A binder for this site on a bacterial cupin 2 conserved barrel domain protein has to handle two kinds of chemistry at once. The strands present aromatic and aliphatic side chains, while the nearby loops are rich in charged and polar groups. Covering the greasy surface releases water, but any polar group buried along with it needs a new partner.

Target sequence: MQIFHGREKSAKSESRGPTFTGQVWADPVMPSTGGVMINNVFFTPGARTFWHAHAQGQILQVTAGKGWICVAGQQAQPIRAGDTVWIPADERHWHGAAADSYLIHTAISLGKTDWQDEVVEADYAGATA

The starting design, a 90-residue minibinder: SASDADIEGLSEEDKAIVRELYEMLEEIAKEILKEYGDDPDVAKIANKALNSKTKKEFVTNLYNLLGASMRYFDVADLGDAADKMAAILK

Predicted structure:
């Protein structure tokens, strides 16, 4: 049994970079432990992940704001505070904030993450239209 | 305050919101010092916000401050601040 204490005085939020578009901050809750990783994630308006998949799936728990979840080949679907999203194993998707809102969610990632291509502005605008 | 006067293009309604956000900036700084000690990265982002020249720049810098400060607060508290910023952009 392990406890991962929050709000440690020496810890700070991390800016997310090479697999995100726009400004994204993460609060690492649990590093990969038994194949499970947990982050709280703050997306500024219009910010989003690249396309990706998780080998054993992902859970998003939206705690504030509103945004989008988009599965490859589909239109993006709105998500908002109180929503829970289950993304099955190997399902290619992206998620992020709406253009006019921030988004905060906890992400519980299961297994290895396969980061893929950027969601460029034209694709973001097209999928969320 | 001097920050309000430096930001161009603010309506009277926007000025009221900016003053409220400036008070919130001070509250964030006090809480960080009280509970967690000095955080120079957060201080740098806050100073950038105070030196903003446009409404969009100010709001962008404040979103970054909330994200950088996320570990220090409950997510619900950050949500309230972020909602106020979205109101300025509209």
């Amino acid at each position: 049994m392990q406890i991962f204490h929050g709000r440690e005085k020496s810890a700070k939020s991390e800016s997310r970079g090479p697999t995100f578009t726009g400004q994204v901050w993460a609060d690492p809750v649990m590093p990969s432990t038994g194949g499970v990783m947990i982050n709280n994630v703050f997306f500024t308006p219009g910010a989003r992940t690249f396309w990706h998949a998780h080998a054993q799936g992902q859970i998003l728990q939206v705690t504030a704001g509103k945004g989008w979840i988009c599965v490859a080949g589909q239109q993006a679907q709105p998500i908002r505070a109180g929503d829970t999203v289950w993304i099955p194993a190997d399902e290619r998707h992206w998620h992020g904030a709406a253009a006019d809102s921030y988004l905060i969610h906890t992400a519980i990632s299961l297994g290895k993450t396969d980061w893929q291509d950027e969601v460029v502005e034209a694709d973001y605008a097209g999928a969320t239209a | 305050s001097a920050s309000d006067a430096d930001i161009e293009g603010l309506s009277e309604e926007d000025k009221a919101i900016v003053r409220e956000l400036y008070e919130m900036l001070e509250e964030i700084a006090k809480e960080i010092l009280k509970e967690y000690g000095d955080d120079p990265d957060v201080a740098k982002i806050a100073n950038k916000a105070l030196n903003s020249k446009t409404k969009k720049e100010f709001v962008t810098n404040l979103y970054n401050l909330l994200g950088a400060s996320m570990r220090y607060f409950d997510v619900a508290d950050l949500g309230d601040a972020a909602d106020k910023m979205a109101a300025i952009l509209k």

All structures here are computer models, and every effect on binding is predicted from them rather than measured.

At the start, the binder's third helix supplies most of the interface. Its Tyr63, Leu66 and Met70 gather around the target's Phe42, its Asn64 hydrogen-bonds to target Trp25, and its Arg71 forms a salt bridge with target Asp27. Helix 4 covers the target's Tyr102 and Ile104. Each candidate is made from, and compared with, the best binder so far, called the reference.

The first candidate is Leu62Phe/Met70Ile/Asp83Asn, and the modelled interface improves greatly. In helix 3, Met70 stretched across the target's Ala26, Asp27, Asn40, Val41 and Phe42. The shorter, branched isoleucine gives up Val41 and Phe42, meets target Trp25 and makes a backbone hydrogen bond to target Ser13. In helix 4, Asn83 keeps the aspartate's hydrogen bond to target Tyr102 and also rests against that residue. Position 62 has no consistent target contact either way. A stiffer side chain at 70 and a neutral one at 83 may be cheaper to bury, but their effects cannot be separated. All three substitutions enter the new reference.

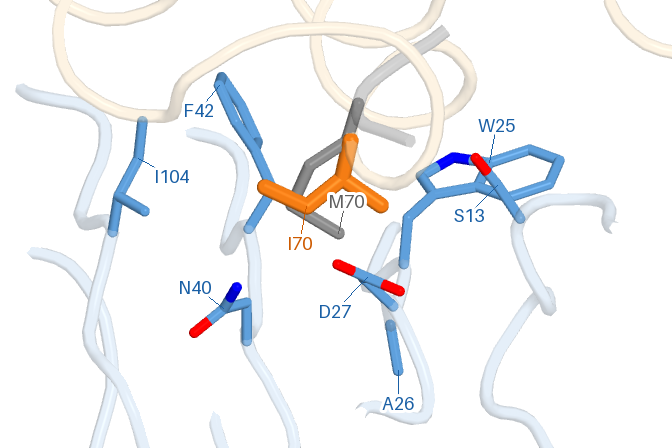
Met70Ile, with the old side chain in gray, the new one in orange, and target residues including Ser13, Trp25, Asp27 and Phe42 in blue. In every panel, a dashed line is a polar contact in that particular model; some don't hold up in repeat predictions, and the text doesn't count them.

Glu35Tyr/Leu66Tyr/Asp74Trp is predicted to impair binding severely. Tyr35 in helix 1 preserves a backbone hydrogen bond to target Lys9, and Tyr66 adds target Ile104 to the leucine's contact with Phe42. In the loop after helix 3, however, Asp74's salt bridge to target Arg7 gives way to a glancing tryptophan contact. The missing charge pair or crowding at 66 could be responsible.

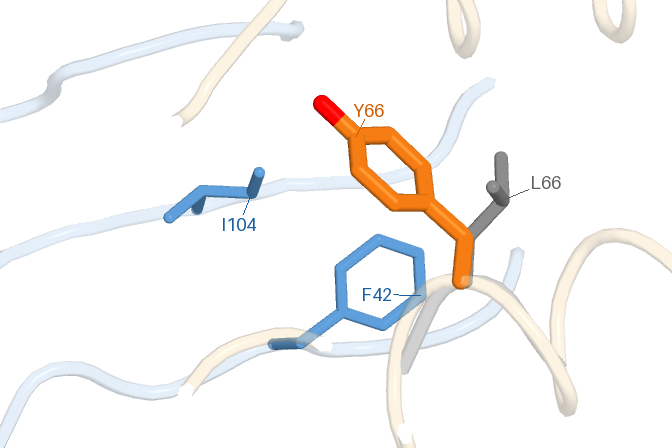
Leu66Tyr beside the target's Phe42 and Ile104.

With Ser69Trp/Asp74Glu/Gly79Leu, the design ranks far worse. Ser69 only grazed target Ser13, whereas tryptophan lies against the target's Ser10 and Lys12 and hydrogen-bonds to the Ser10 backbone. Leu79 in helix 4 trades a backbone hydrogen bond to target Tyr102 for packing against that residue and Phe42. Glu74 keeps its charge but loses the salt bridge to target Arg7. The binder also shifts, suggesting that the added bulk disturbs its seating.

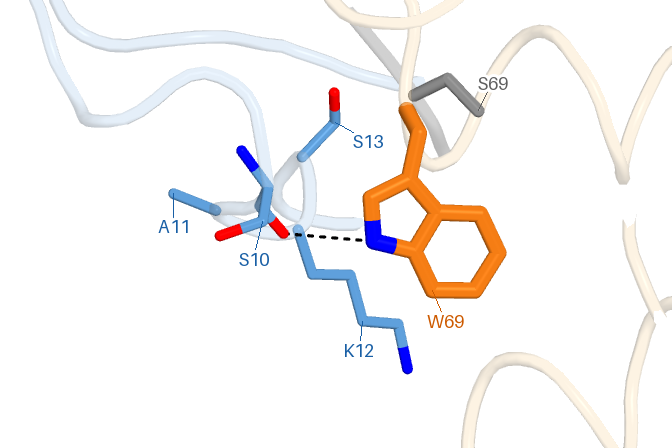
Ser69Trp with the target's Ser10, Ala11, Lys12 and Ser13.

Gly79Ala is predicted to be harmless, with no real gain. The glycine's backbone hydrogen bond to target Tyr102 disappears, and alanine just brushes the target's Ala64 and Tyr102. There seems to be room for a methyl group but little for it to do. The reference keeps glycine.

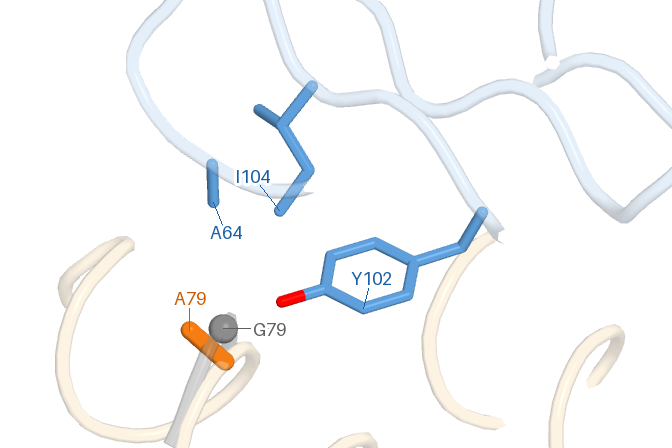
Gly79Ala near target Ala64, Tyr102 and Ile104.

For Tyr36Phe, the predicted effect is strongly negative. This helix 1 tyrosine lies along the target's Arg7, Glu8 and Lys9, while phenylalanine reaches only Lys9. The backbone of binder Phe73 also loses its hydrogen bond to target Arg7. Since only a hydroxyl is removed, a reasonable inference is that a ring with a polar tip suits this charged loop better than a bare one.

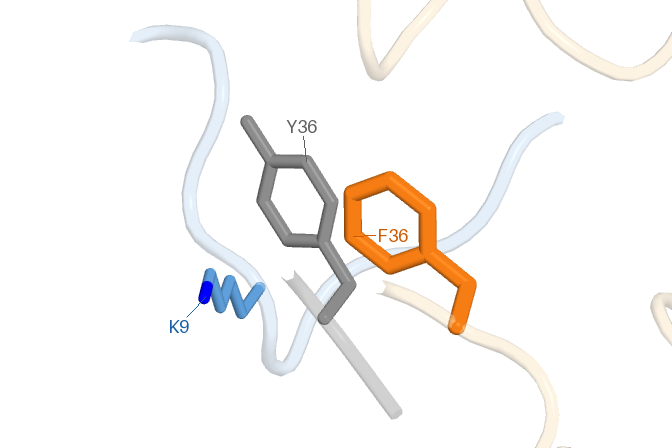
Tyr36Phe and target Lys9, with the old binder superimposed on the new pose.

Asp38Asn/Tyr63Arg/Ile70Leu ranks much worse. The binder cannot be placed reliably, so there are no new contacts to interpret. In the reference, loop residue Asp38 has no regular partner on the target, but Tyr63 covers the target's Phe42, Thr44, Pro45 and Tyr102, and Ile70 sits on the strands. Putting a charge in place of that aromatic ring is a plausible cause, though it is not tested alone.

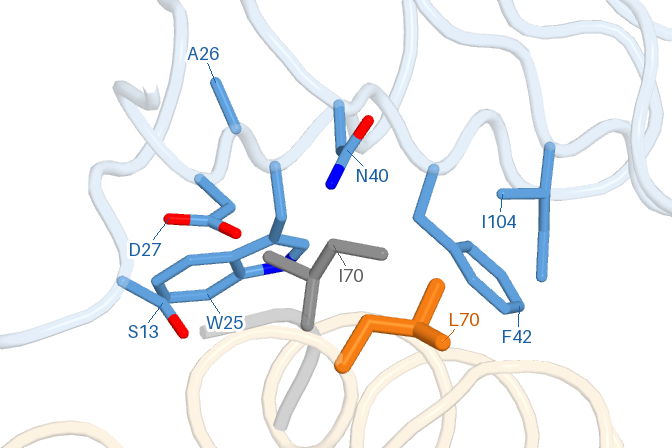
Ile70Leu, overlaid on the earlier design's pose, among target residues including Trp25, Asp27, Asn40 and Phe42.

Under Val75Tyr, the modelled interface deteriorates sharply. The helix 4 valine nestles against the target's Asn40, Thr63 and Ile104. Tyrosine retains only Ile104 from that group and extends to hydrogen-bond with target Arg7. The spot appears to suit a compact nonpolar side chain, whose fit the new bond does not replace.

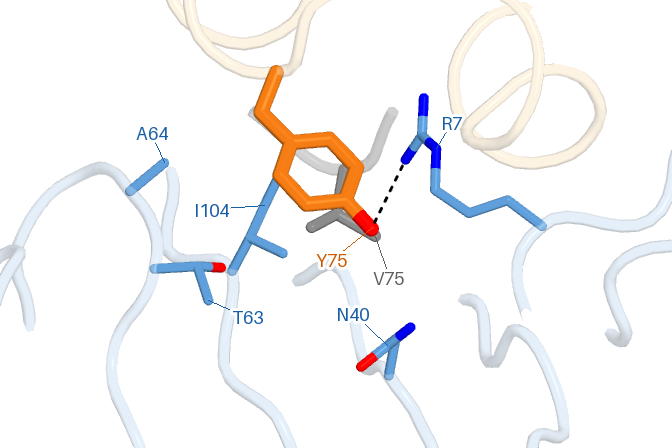
Val75Tyr with target Arg7, Asn40, Thr63 and Ile104, the old binder superimposed on the new pose.

Asp41Leu/Ser69Gln/Tyr72Asp leaves the ranking about where it was. In helix 2, leucine leans on target Trp25 as the aspartate did, and Gln69 stays as marginal to target Ser13 as the serine. Asp72 gives up the tyrosine's packing against target Lys12 and merely skims that loop. These positions look tolerant, although opposing effects could be cancelling. None of the substitutions is kept.

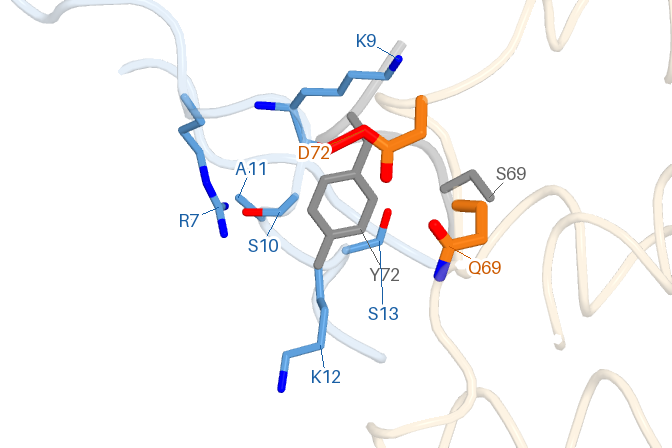
Tyr72Asp and Ser69Gln along the target loop that includes Lys9, Ala11, Lys12 and Ser13.

Ala68Glu/Ser69Tyr/Arg71Lys, all in helix 3, is predicted to be very harmful. Glu68 maintains the alanine's contacts with target Ser13 and Trp25, and Tyr69 hardly engages the target. Lys71 still pairs with target Asp27, but the arginine's hydrogen bonds to target Ser13 and the Pro28 backbone are gone, with a backbone bond to target Arg7 appearing instead. Charge alone may be insufficient at 71, though the bulkier neighbours could also contribute.

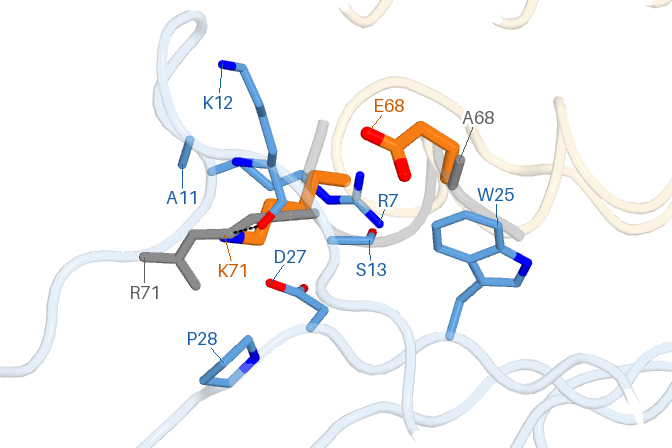
Arg71Lys and Ala68Glu with target residues including Ser13, Trp25, Asp27 and Pro28.

Next is Asn64Asp/Ile70Met/Asn83Asp, whose predicted effect is large and negative. Asp64 hydrogen-bonds to target Gln23 as well as Trp25, Met70 regains the target's Val41 and Phe42 while losing the backbone bond to Ser13, and Asp83 holds on to target Tyr102. These contacts do little to explain the drop. The candidate does undo two of the earlier substitutions, and it places two carboxylates beside aromatic rings, where shedding water may be costly.

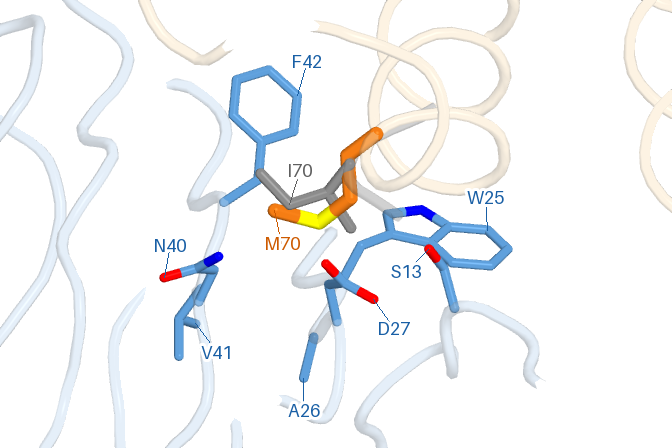
Ile70Met over target residues including Trp25, Asp27, Asn40, Val41 and Phe42.

Glu26Arg/Asn64Pro/Asn83Asp ranks far below the reference. Position 26 in helix 1 makes no lasting target contact in either form, and position 83 keeps its contacts with target Tyr102. Pro64 still touches target Gln23 but loses the hydrogen bond to Trp25. Proline also lacks the backbone NH that a helix relies on, making it a likely, though unproven, source of the damage.

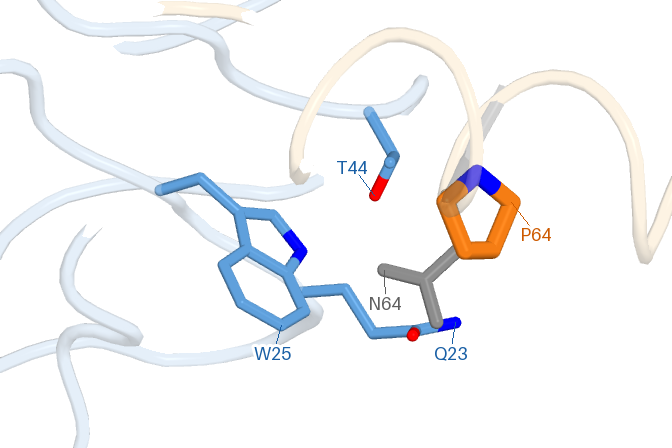
Asn64Pro beside the target's Gln23, Trp25 and Thr44.

On its own, Asn64Ile is predicted to impair binding. Isoleucine preserves the contact with target Gln23, but its hydrocarbon side chain cannot hydrogen-bond to target Trp25. This suggests that the tryptophan benefits from a polar partner here, despite its largely greasy character.

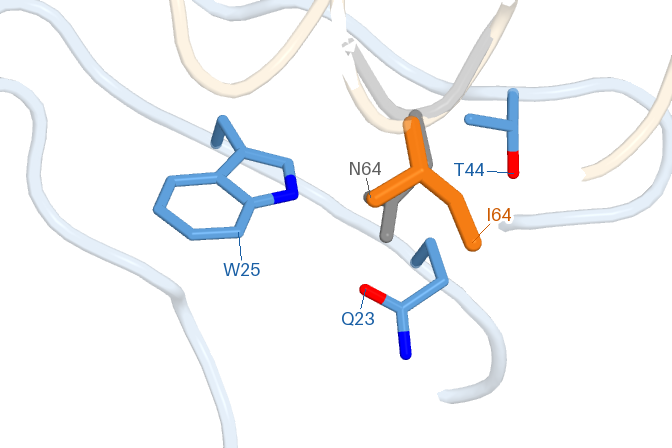
Asn64Ile with target Gln23, Trp25 and Thr44.

With Ile70Tyr/Val75His/Asn83Trp, the modelled interface deteriorates badly. Tyr70 leaves the target's Trp25 and Ala26 and reaches Ile104, while His75 abandons the valine's partners for target Phe42. Trp83 moves off target Tyr102 to Ser101 and the backbone of Asp100. Each side chain grows and changes partners, so together they probably exceed the space available.

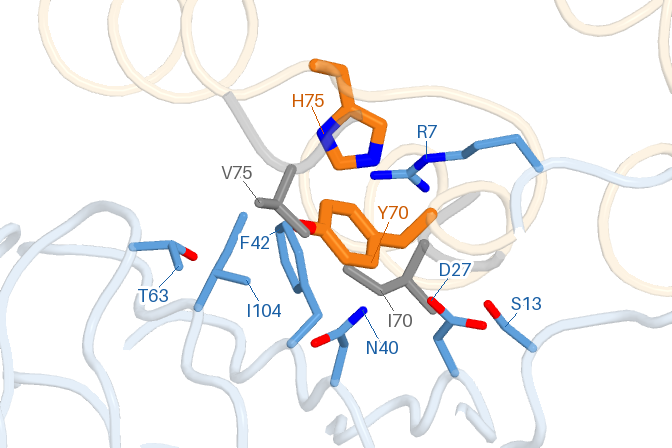
Ile70Tyr and Val75His among target residues including Asp27, Asn40, Phe42 and Ile104.

Tyr36Phe/Asn64Arg/Arg71Pro is predicted to be highly harmful. No dependable arrangement of the complex emerges, so only the old contacts can guide us. The candidate repeats a substitution that was costly alone, replaces the amide bonded to target Trp25, and removes the charge paired with target Asp27. Proline may distort helix 3 as well.

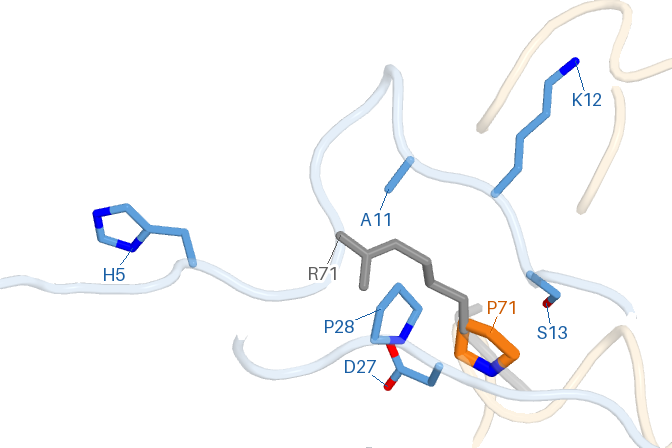
Arg71Pro, overlaid on the earlier design's pose, with target residues including His5, Ser13, Asp27 and Pro28.

Ala76Ser is predicted to improve binding. The helix 4 alanine had no persistent target contact, whereas serine hydrogen-bonds through its backbone to target Tyr102. Elsewhere, binder Asp41 gains a salt bridge to target Lys12 and binder Ile70 a backbone bond to target Arg7, while the binder's Tyr36 and Ile70 lose some packing. Because the bond at 76 uses the backbone, the benefit may come from a subtle reseating rather than directly from the hydroxyl. This candidate becomes the reference.

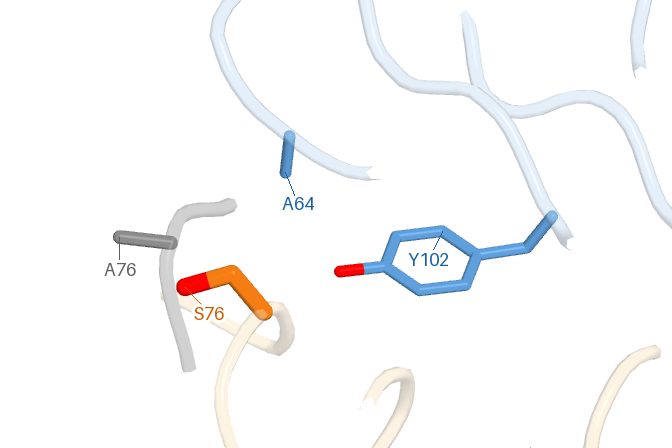
Ala76Ser near target Ala64 and Tyr102, with the old binder superimposed on the new pose.

Arg71Met ranks far worse than this new reference. Methionine still lies against the target's Ala11, Lys12 and Asp27, and adds packing with Ser13 and Pro28. It cannot reproduce the arginine's salt bridge to target Asp27 or its hydrogen bond to the backbone of target His5. With packing preserved, the result points to the charged, hydrogen-bonding guanidinium group as the valuable part.

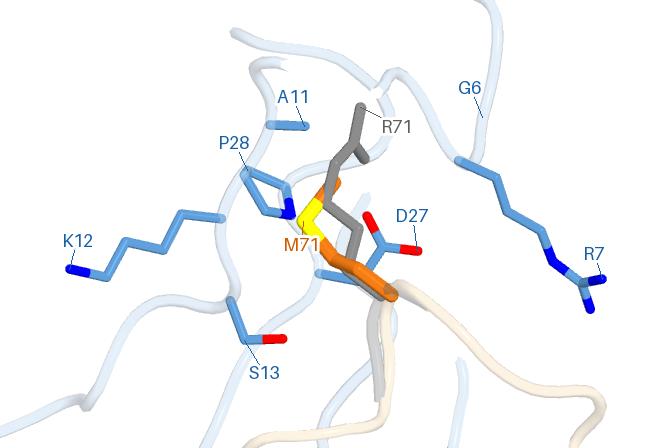
Arg71Met with target residues including Ala11, Lys12, Asp27 and Pro28.

The predicted effect of Phe73Pro is negative. In the loop between helices 3 and 4, Phe73 makes a backbone hydrogen bond to target Arg7, a residue that proline scarcely reaches. Proline's ring restricts the backbone and may keep the loop from adopting the shape that bond needs.

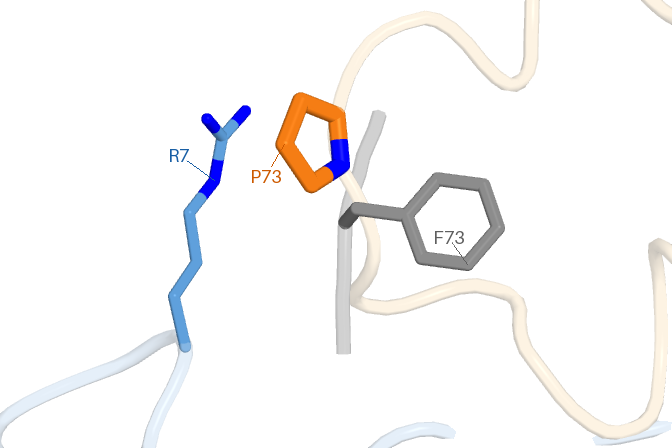
Phe73Pro next to the target's Arg7.

Tyr72Leu leaves the modelled interface about as good as before. The tyrosine rests on the target's Lys9 and Lys12, while leucine makes only faint contact with its Arg7 and Ala11. Binder Ile70 and Arg71 pick up other contacts, so either the ring contributes little or its neighbours compensate. The reference retains tyrosine.

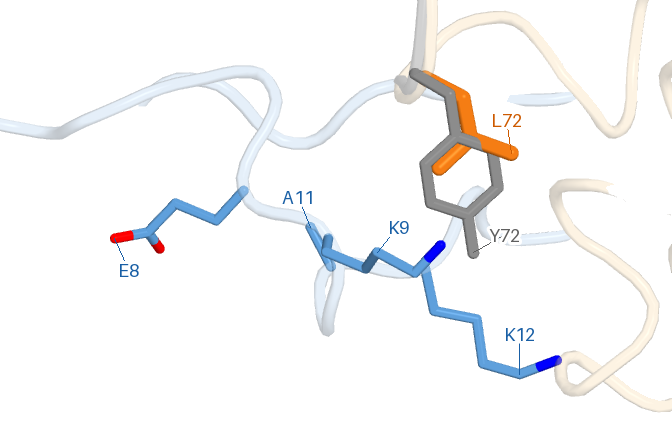
Tyr72Leu beside target Glu8, Lys9, Ala11 and Lys12.

The best design overall carries Leu62Phe/Met70Ile/Ala76Ser/Asp83Asn. It ranks far better than the start, and its interface is predicted with confidence.

Final sequence: SASDADIEGLSEEDKAIVRELYEMLEEIAKEILKEYGDDPDVAKIANKALNSKTKKEFVTNFYNLLGASIRYFDVSDLGDAANKMAAILK

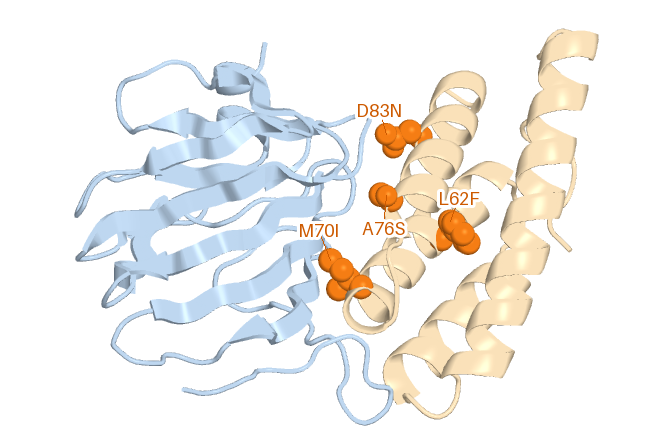
The whole final complex, with the target in pale blue, the binder in pale orange and the side chains that differ from the start as orange spheres.

Against this target, the predictions favor a binder that lays helix 3 across the strands with closely fitted side chains. That means an aromatic Tyr63 by the target's Pro45 and Tyr102, and modest aliphatic residues, Leu66, Ile70 and Val75, around target Phe42. Among the binder's polar groups, single substitutions support Arg71 opposite target Asp27, the Asn64 amide at target Trp25, the Tyr36 hydroxyl near the target's charged loop, and a small serine at 76 near target Tyr102. Phe62, Ile70 and the neutral Asn83 are supported as a set.

Binder position 72 accepts leucine and position 79 accepts alanine, while 41 and 69 tolerate some change in combination. The predictions argue against swapping the key polar groups for nonpolar ones, enlarging Val75 to an aromatic, or putting proline in the loop after helix 3. With less certainty, since those substitutions come in groups, they also disfavor proline within that helix, replacing Asp74, and adding bulk at 66, 70 or 79. Larger side chains often find new contacts on this surface, but the models favor keeping the close fit and the polar pairings.